The target was a eukaryotic initiation factor 4E family protein from Trypanosomatidae.

Target sequence: MADSNPTKESTSSAPLHLLKDKWFVFYIPASKGNEYEHETKELGYVSTVEEVYSTINTLPPITLLPNDDNLVFSRNKIEPQFESFPGGMRFSIFCKTKTQCREALTYVVAVVLGEAISRDACKGECLCDIVRIGHKGSAMYKESVRIEVWAHQSPYNAAMEKYLVSTLSTIPGITVSARPFK

Starting binder sequence: SRQTALRKQLFNIYEHRLIPLVYKFMQGELTPAEQKEMSSTAKLMAIIQQHLEDDDIVAAGGKPKKKKKKKEEDLTPEEKQYKEDLAEVARQN

Predicted structure:
Amino acid sequence: MADSNPTKESTSSAPLHLLKDKWFVFYIPASKGNEYEHETKELGYVSTVEEVYSTINTLPPITLLPNDDNLVFSRNKIEPQFESFPGGMRFSIFCKTKTQCREALTYVVAVVLGEAISRDACKGECLCDIVRIGHKGSAMYKESVRIEVWAHQSPYNAAMEKYLVSTLSTIPGITVSARPFK
Amino acid sequence: SRQTALRKQLFNIYEHRLIPLVYKFMQGELTPAEQKEMSSTAKLMAIIQQHLEDDDIVAAGGKPKKKKKKKEEDLTPEEKQYKEDLAEVARQN
């Protein structure tokens, strides 16, 4: 006979805001160097909105990484390489400052990992499988950061670009571009 | 205690303001007023995070954060700390 009175201790299962898929977090060091090519490191995964923003809030700024190192969120552990996206599209968001990056990333992870772009630009198809954040500092713009969204081949490229531009329109000084993988 | 107050403020904003708005945003249920509130909240969090980063640099007394690719044994203490912070994220999951 099953218990008829659940304990209050089990209420620790209070609802979390689930993502549709697991998103794995990778650190991908630049493969340039005179000593070693560092291999990609798998850091774990996020499956709830709470985990996504805890991850973002816990990580140090991307600008503390060497130039050209990247952090990557990968849907279901898809290989974070352009060969996984034949005929696909790369949307790049160019941030000149750390503050622009933090604000833009708040929106980008919500719309990609939370599937709003899938619903609103892709008619429900989940095409955007990578969010990649890289330090792109230069002598003139030492805090430059690039946020990339990688999407599979589809007829929705223009809609996705427009969606990202609109989503980020409240952040002055950033730009969005789209370039095909091949 | 200033850093403690800022971290507490950041956590409170995150848990009680940003997450509920983001969730509504993901569901397509964000009103125009809530869109303005989400934008303002994201900007405020970015400012608080910048202050925390500035305070960390000052408190470290010139302990620089490295931005240079290296092999493992050449990593500075800051780079090792960054890798440890990434591992901590993995343990939380």

All structures and binding outcomes described here were predicted computationally, not measured.

## Step 1: Leu86Tyr

Applied to the starting binder, Leu86Tyr was predicted to be binding-neutral. Neither side chain at this position in the third helix made steady contact with the target. The binder shifted and exchanged some contacts elsewhere, with no net benefit, so the substitution was not kept.

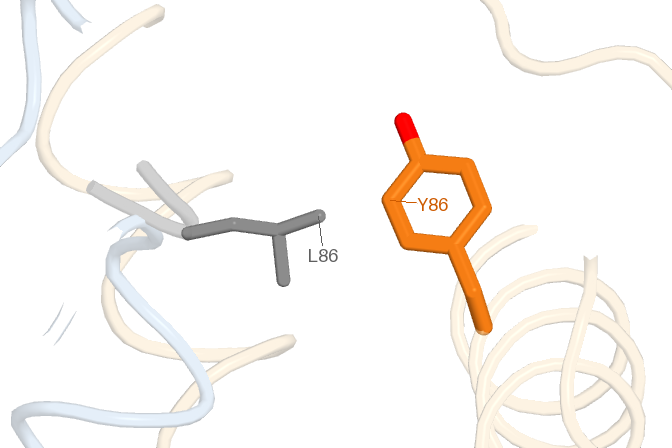
Leu86Tyr, with no target residue near enough to draw; close-ups show old side chains in gray, new ones in orange and target residues in blue. Dashes in these pictures mark polar contacts in a single prediction; the text counts only contacts that most of the models share.

## Step 2: Val22Ala, Tyr23Ala and Met26Ile

The variant combining Val22Ala, Tyr23Ala and Met26Ile was predicted to bind about as well as the best design so far. In the first helix, the two alanines still reached target Tyr53 and His17, respectively. Ile26 touched target Ala110 instead of Val49, while retaining the contact with Gly114 and the backbone hydrogen bond to Arg119. This surface apparently accepted several nonpolar shapes. The set was not adopted.

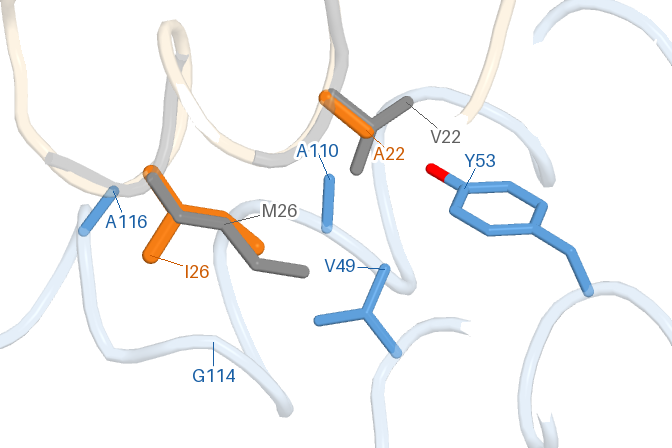
Met26Ile and Val22Ala with target Val49, Tyr53, Ala110 and Gly114.

## Step 3: Lys67Asn

With Lys67Asn, the modelled interaction with the target was essentially unaffected. The original lysine, in the binder's lysine-rich loop, had no stable target contact, and asparagine only grazed target Glu143. The substitution was dropped.

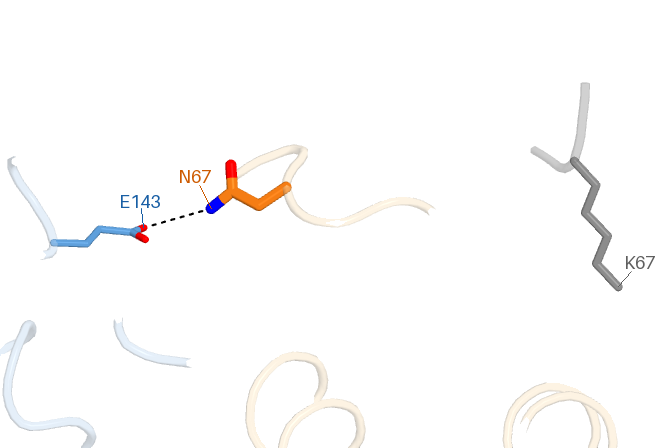
Lys67Asn with target Glu143.

## Step 4: Ala42Val, Ala46Gln and Lys71Tyr

Together, Ala42Val, Ala46Gln and Lys71Tyr left the binder predicted to hold the target about as tightly as before. In the second helix, Val42 added target Arg102 and Glu103 to alanine's contact with Thr106. Gln46 lay against target Lys98, whereas alanine had brushed Thr99 and Arg102. Loop position 71 remained uninvolved.

These gains may have been offset as the binder shifted: its Gln49 and Glu53 lost interactions with target Arg102, and its Lys43 lost a hydrogen bond to the backbone of target Thr170. None of the three was retained.

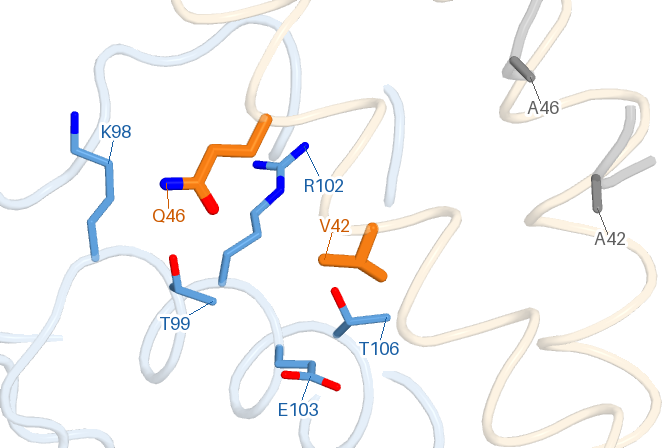
Ala42Val and Ala46Gln with target Lys98, Thr99, Arg102, Glu103 and Thr106.

## Step 5: Lys69Gln

Modelling suggested that the binder retained its affinity upon Lys69Gln. This loop lysine had no steady partner, and glutamine made only glancing contact with target Lys142, so the positive charge seemed dispensable. The best design so far was unchanged.

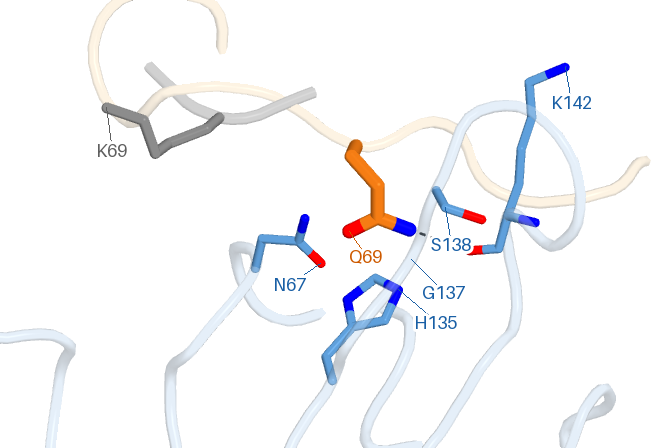
Lys69Gln with target Asn67, His135, Gly137, Ser138 and Lys142.

## Step 6: Lys69Arg

Applied to the best design so far, Lys69Arg was computed to be binding-neutral. Arginine preserved the charge of the unengaged lysine but merely skimmed target Leu64, probably too lightly to matter. It was not kept.

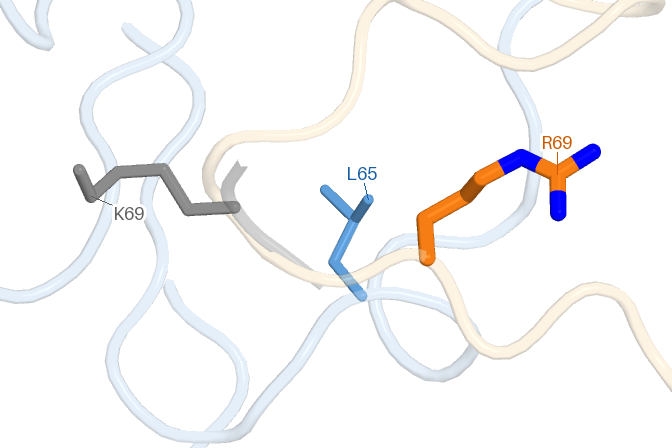
Lys69Arg with target Leu65.

## Step 7: Tyr23Glu

The Tyr23Glu variant was predicted to be a worse binder than the best design so far and was discarded. Tyrosine had rested against target His17, but the variant could not be placed reliably on the target. Because alanine had been tolerated here in step 2, loss of the ring was an unlikely sole cause. More plausibly, a carboxylate, which is costly to remove from water, was unsuited to a site near the nonpolar target Val49.

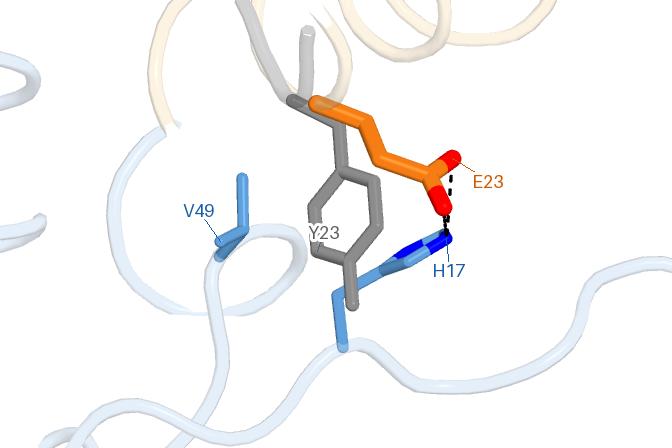
Tyr23Glu with target His17 and Val49.

## Step 8: Met26His, Ser39Ile and Ala42Arg

With Met26His, Ser39Ile and Ala42Arg, the predicted interaction was strongly disfavoured, and no dependable bound structure emerged. Met26 had covered target Val49 and Gly114, Ser39 had hydrogen-bonded through its backbone to target Tyr107, and Ala42 had touched target Thr106.

Histidine may have been too polar for a site that accepted methionine and isoleucine. Arginine may have been too long, or repelled by target Arg102, where alanine and valine had fitted. The individual effects could not be separated, and all three were rejected.

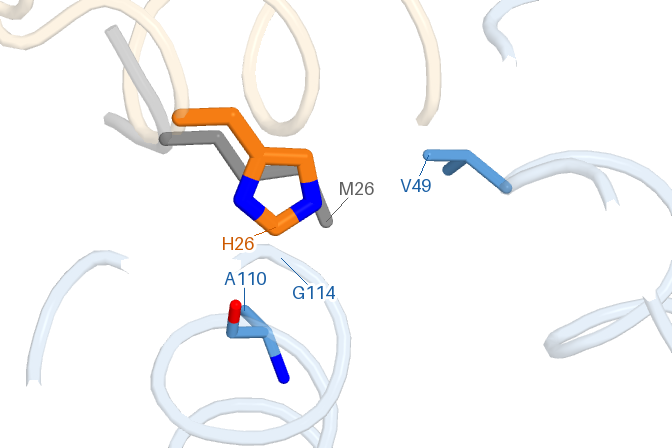
Met26His with target Val49, Ala110 and Gly114.

## Step 9: Phe25Tyr, Met38Glu and Glu53Arg

Combining Phe25Tyr, Met38Glu and Glu53Arg was predicted to make the binder stick less tightly, and its placement became uncertain. Phe25 had contacted target Ala110 and Val111, and Met38 target Tyr107, so both substitutions brought polar groups into nonpolar packing. Glu53 had formed salt bridges with target Lys98 and Arg102, which arginine would be expected to repel. Any of these could have contributed, and none was carried forward.

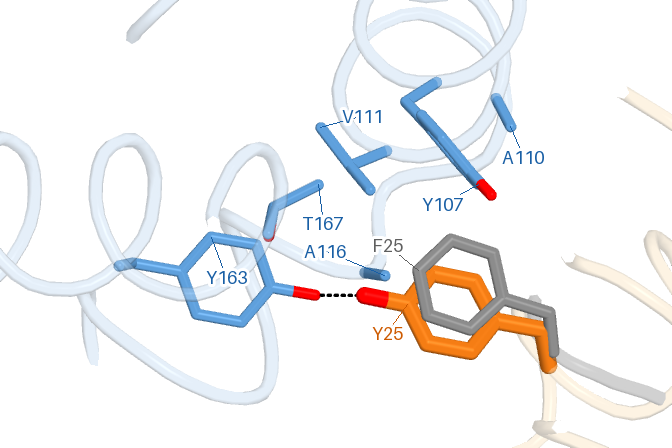
Phe25Tyr with target Tyr107, Ala110, Val111 and Ala116.

## Step 10: Ser39Asn, Lys67Phe and Tyr82Gln

Modelling indicated about the same affinity after Ser39Asn, Lys67Phe and Tyr82Gln. Asn39 preserved serine's backbone hydrogen bond to target Tyr107 and added a second bond to that residue, suggesting that a compact polar side chain fitted here. Positions 67 in the loop and 82 in the third helix had no lasting target contact before or after. The set was not adopted.

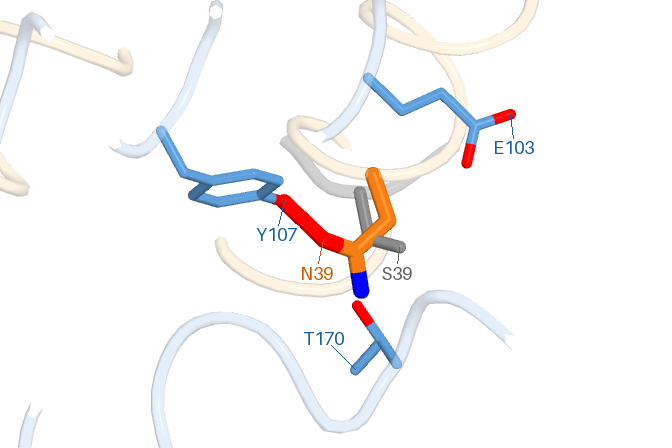
Ser39Asn with target Glu103, Tyr107 and Thr170.

## Step 11: Lys43Glu, Lys83Tyr and Asn93Tyr

Applied together, Lys43Glu, Lys83Tyr and Asn93Tyr were predicted to disfavour binding, leaving no well-defined complex. Of the original residues, only Lys43 had engaged the target, through a salt bridge with Glu103 and a hydrogen bond to the Thr170 backbone. Placing a negative charge opposite target Glu103 was therefore the likeliest cause, although it was not tested alone. The variant was discarded.

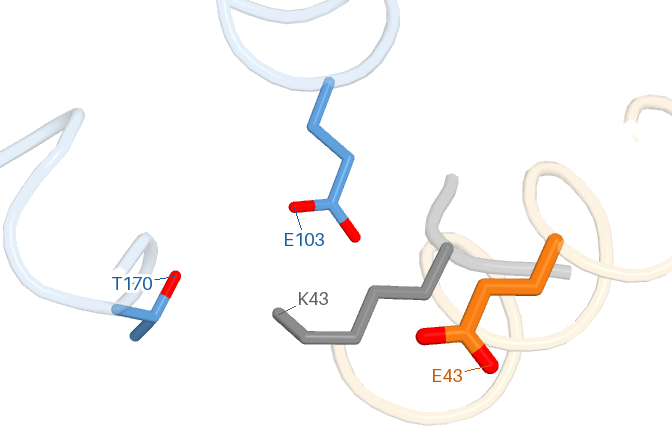
Lys43Glu with target Glu103 and Thr170.

## Step 12: Lys69Leu

The Lys69Leu variant was computed to be about as good a binder as the best design so far. Like lysine, leucine found no steady partner. As the binder shifted, its Phe25 reached target Tyr107 and its Glu53 lost the salt bridge to target Arg102. Position 69 thus appeared indifferent to charged, polar and nonpolar side chains, and lysine was retained.

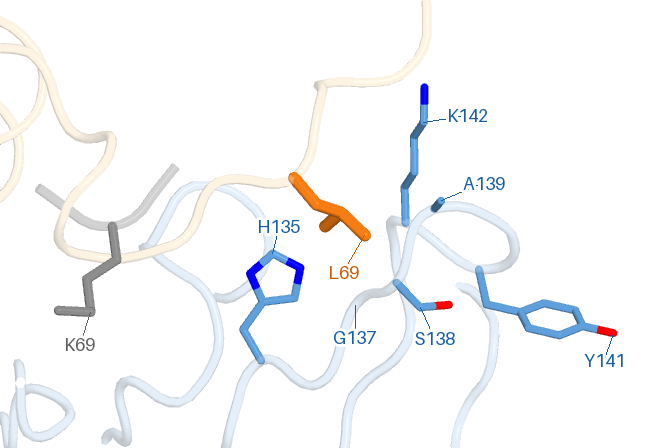
Lys69Leu with target His135, Gly137, Ser138, Tyr141 and Lys142.

## Step 13: Gln49Glu

With Gln49Glu, the predicted interaction with the target was strongly favoured. In the second helix, glutamine had hydrogen-bonded to target Asn57 and leaned against Arg102. Glutamate, similar in size but negatively charged, gave up that hydrogen bond and formed a salt bridge with Arg102, taking over from binder Glu53.

The binder also shifted. Its Phe25 gained contacts with target Tyr107 and Thr167, and its Gln35 hydrogen-bonded to Tyr107, while its Ala42 and Lys43 lost their links to target Thr106 and Thr170, respectively. The new charge pairing probably drove the gain, since the contact between Phe25 and Tyr107 had also appeared in neutral variants. This variant became the best design so far.

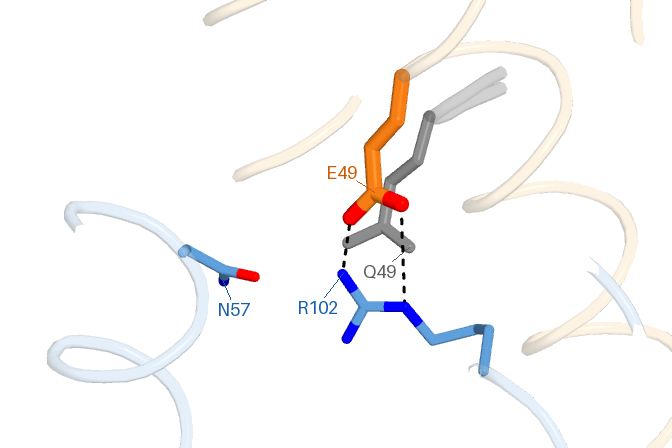
Gln49Glu with target Asn57 and Arg102.

## Step 14: Ile13Thr, Leu18Ala and Gln81Glu

Added to the Glu49 design, Ile13Thr, Leu18Ala and Gln81Glu were predicted to make the binder stick much more tightly. Positions 13 and 81 had no steady target contact in either form. Ala18, in the first helix, kept leucine's contact with target Tyr53.

Nearby, binder Glu15 replaced binder Tyr14 against target Tyr53 and hydrogen-bonded to target Asn57, which binder Phe11 now also touched. Binder Phe25 lost its contact with target Thr167. The smaller residue at 18 may have let the helix settle better around Tyr53, but no variant isolated that effect. All three were carried forward.

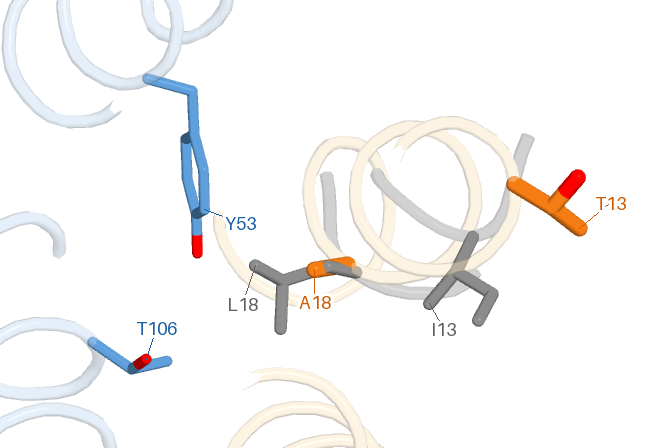
Leu18Ala and Ile13Thr with target Tyr53 and Thr106.

## Step 15: Ala18Trp, Met38Ser and Ser39Tyr

Modelling suggested a large loss of affinity upon Ala18Trp, Met38Ser and Ser39Tyr, and gave no trustworthy binding arrangement. Ala18 had contacted target Tyr53, Met38 had covered target Thr106 and Tyr107, and Ser39 had hydrogen-bonded to Tyr107. Large rings at 18 and 39 may have crowded the interface, while serine at 38 would have removed much of the nonpolar contact. Their separate effects remained unresolved, and the set was rejected.

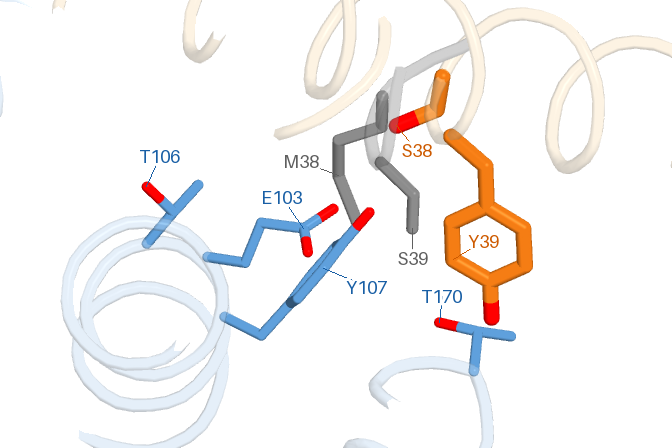
Ser39Tyr and Met38Ser with target Glu103, Thr106, Tyr107 and Thr170.

## Final design and target preferences

The best design overall came from step 14 and carried Ile13Thr, Leu18Ala, Gln49Glu and Gln81Glu. It was predicted to bind far better than the starting binder, with a confidently modelled interface.

Final binder sequence: SRQTALRKQLFNTYEHRAIPLVYKFMQGELTPAEQKEMSSTAKLMAIIEQHLEDDDIVAAGGKPKKKKKKKEEDLTPEEKEYKEDLAEVARQN

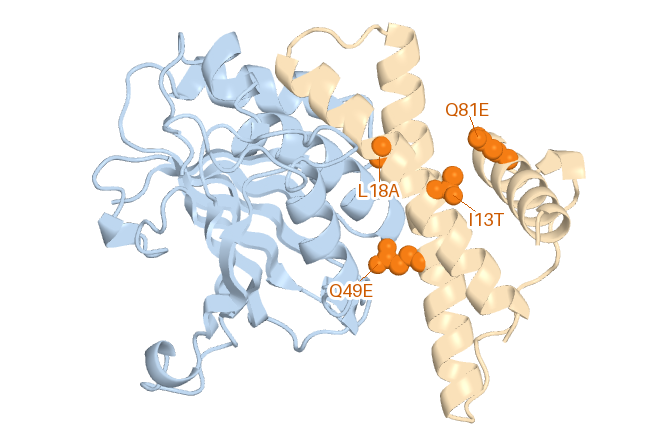
The final complex, with the target in pale blue, the binder in pale orange and side chains that differ from the start as orange spheres.

The predictions favoured an interface carried by the binder's first two helices. In the first, nonpolar residues at 19, 22, 25 and 26 covered target Val49, Tyr53, Ala110 and Val111. A small residue at 18 suited target Tyr53, with binder Phe11 and Glu15 engaging target Asn57 alongside it.

In the second helix, the models favoured methionine at 38 and a compact polar residue at 39 against target Tyr107, and a small nonpolar residue at 42. They also favoured complementary charges: binder Lys43 near target Glu103, binder Glu53 opposite target Lys98 and, on the clearest evidence, binder Glu49 opposite target Arg102.

The predictions argued against glutamate at 23. Less conclusively, because these substitutions came in groups, they argued against charge reversal at 43 or 53, added polarity at 25, 26 or 38, and bulky side chains at 18, 39 or 42. Changes confined to the lysine-rich loop or third helix offered no predicted benefit.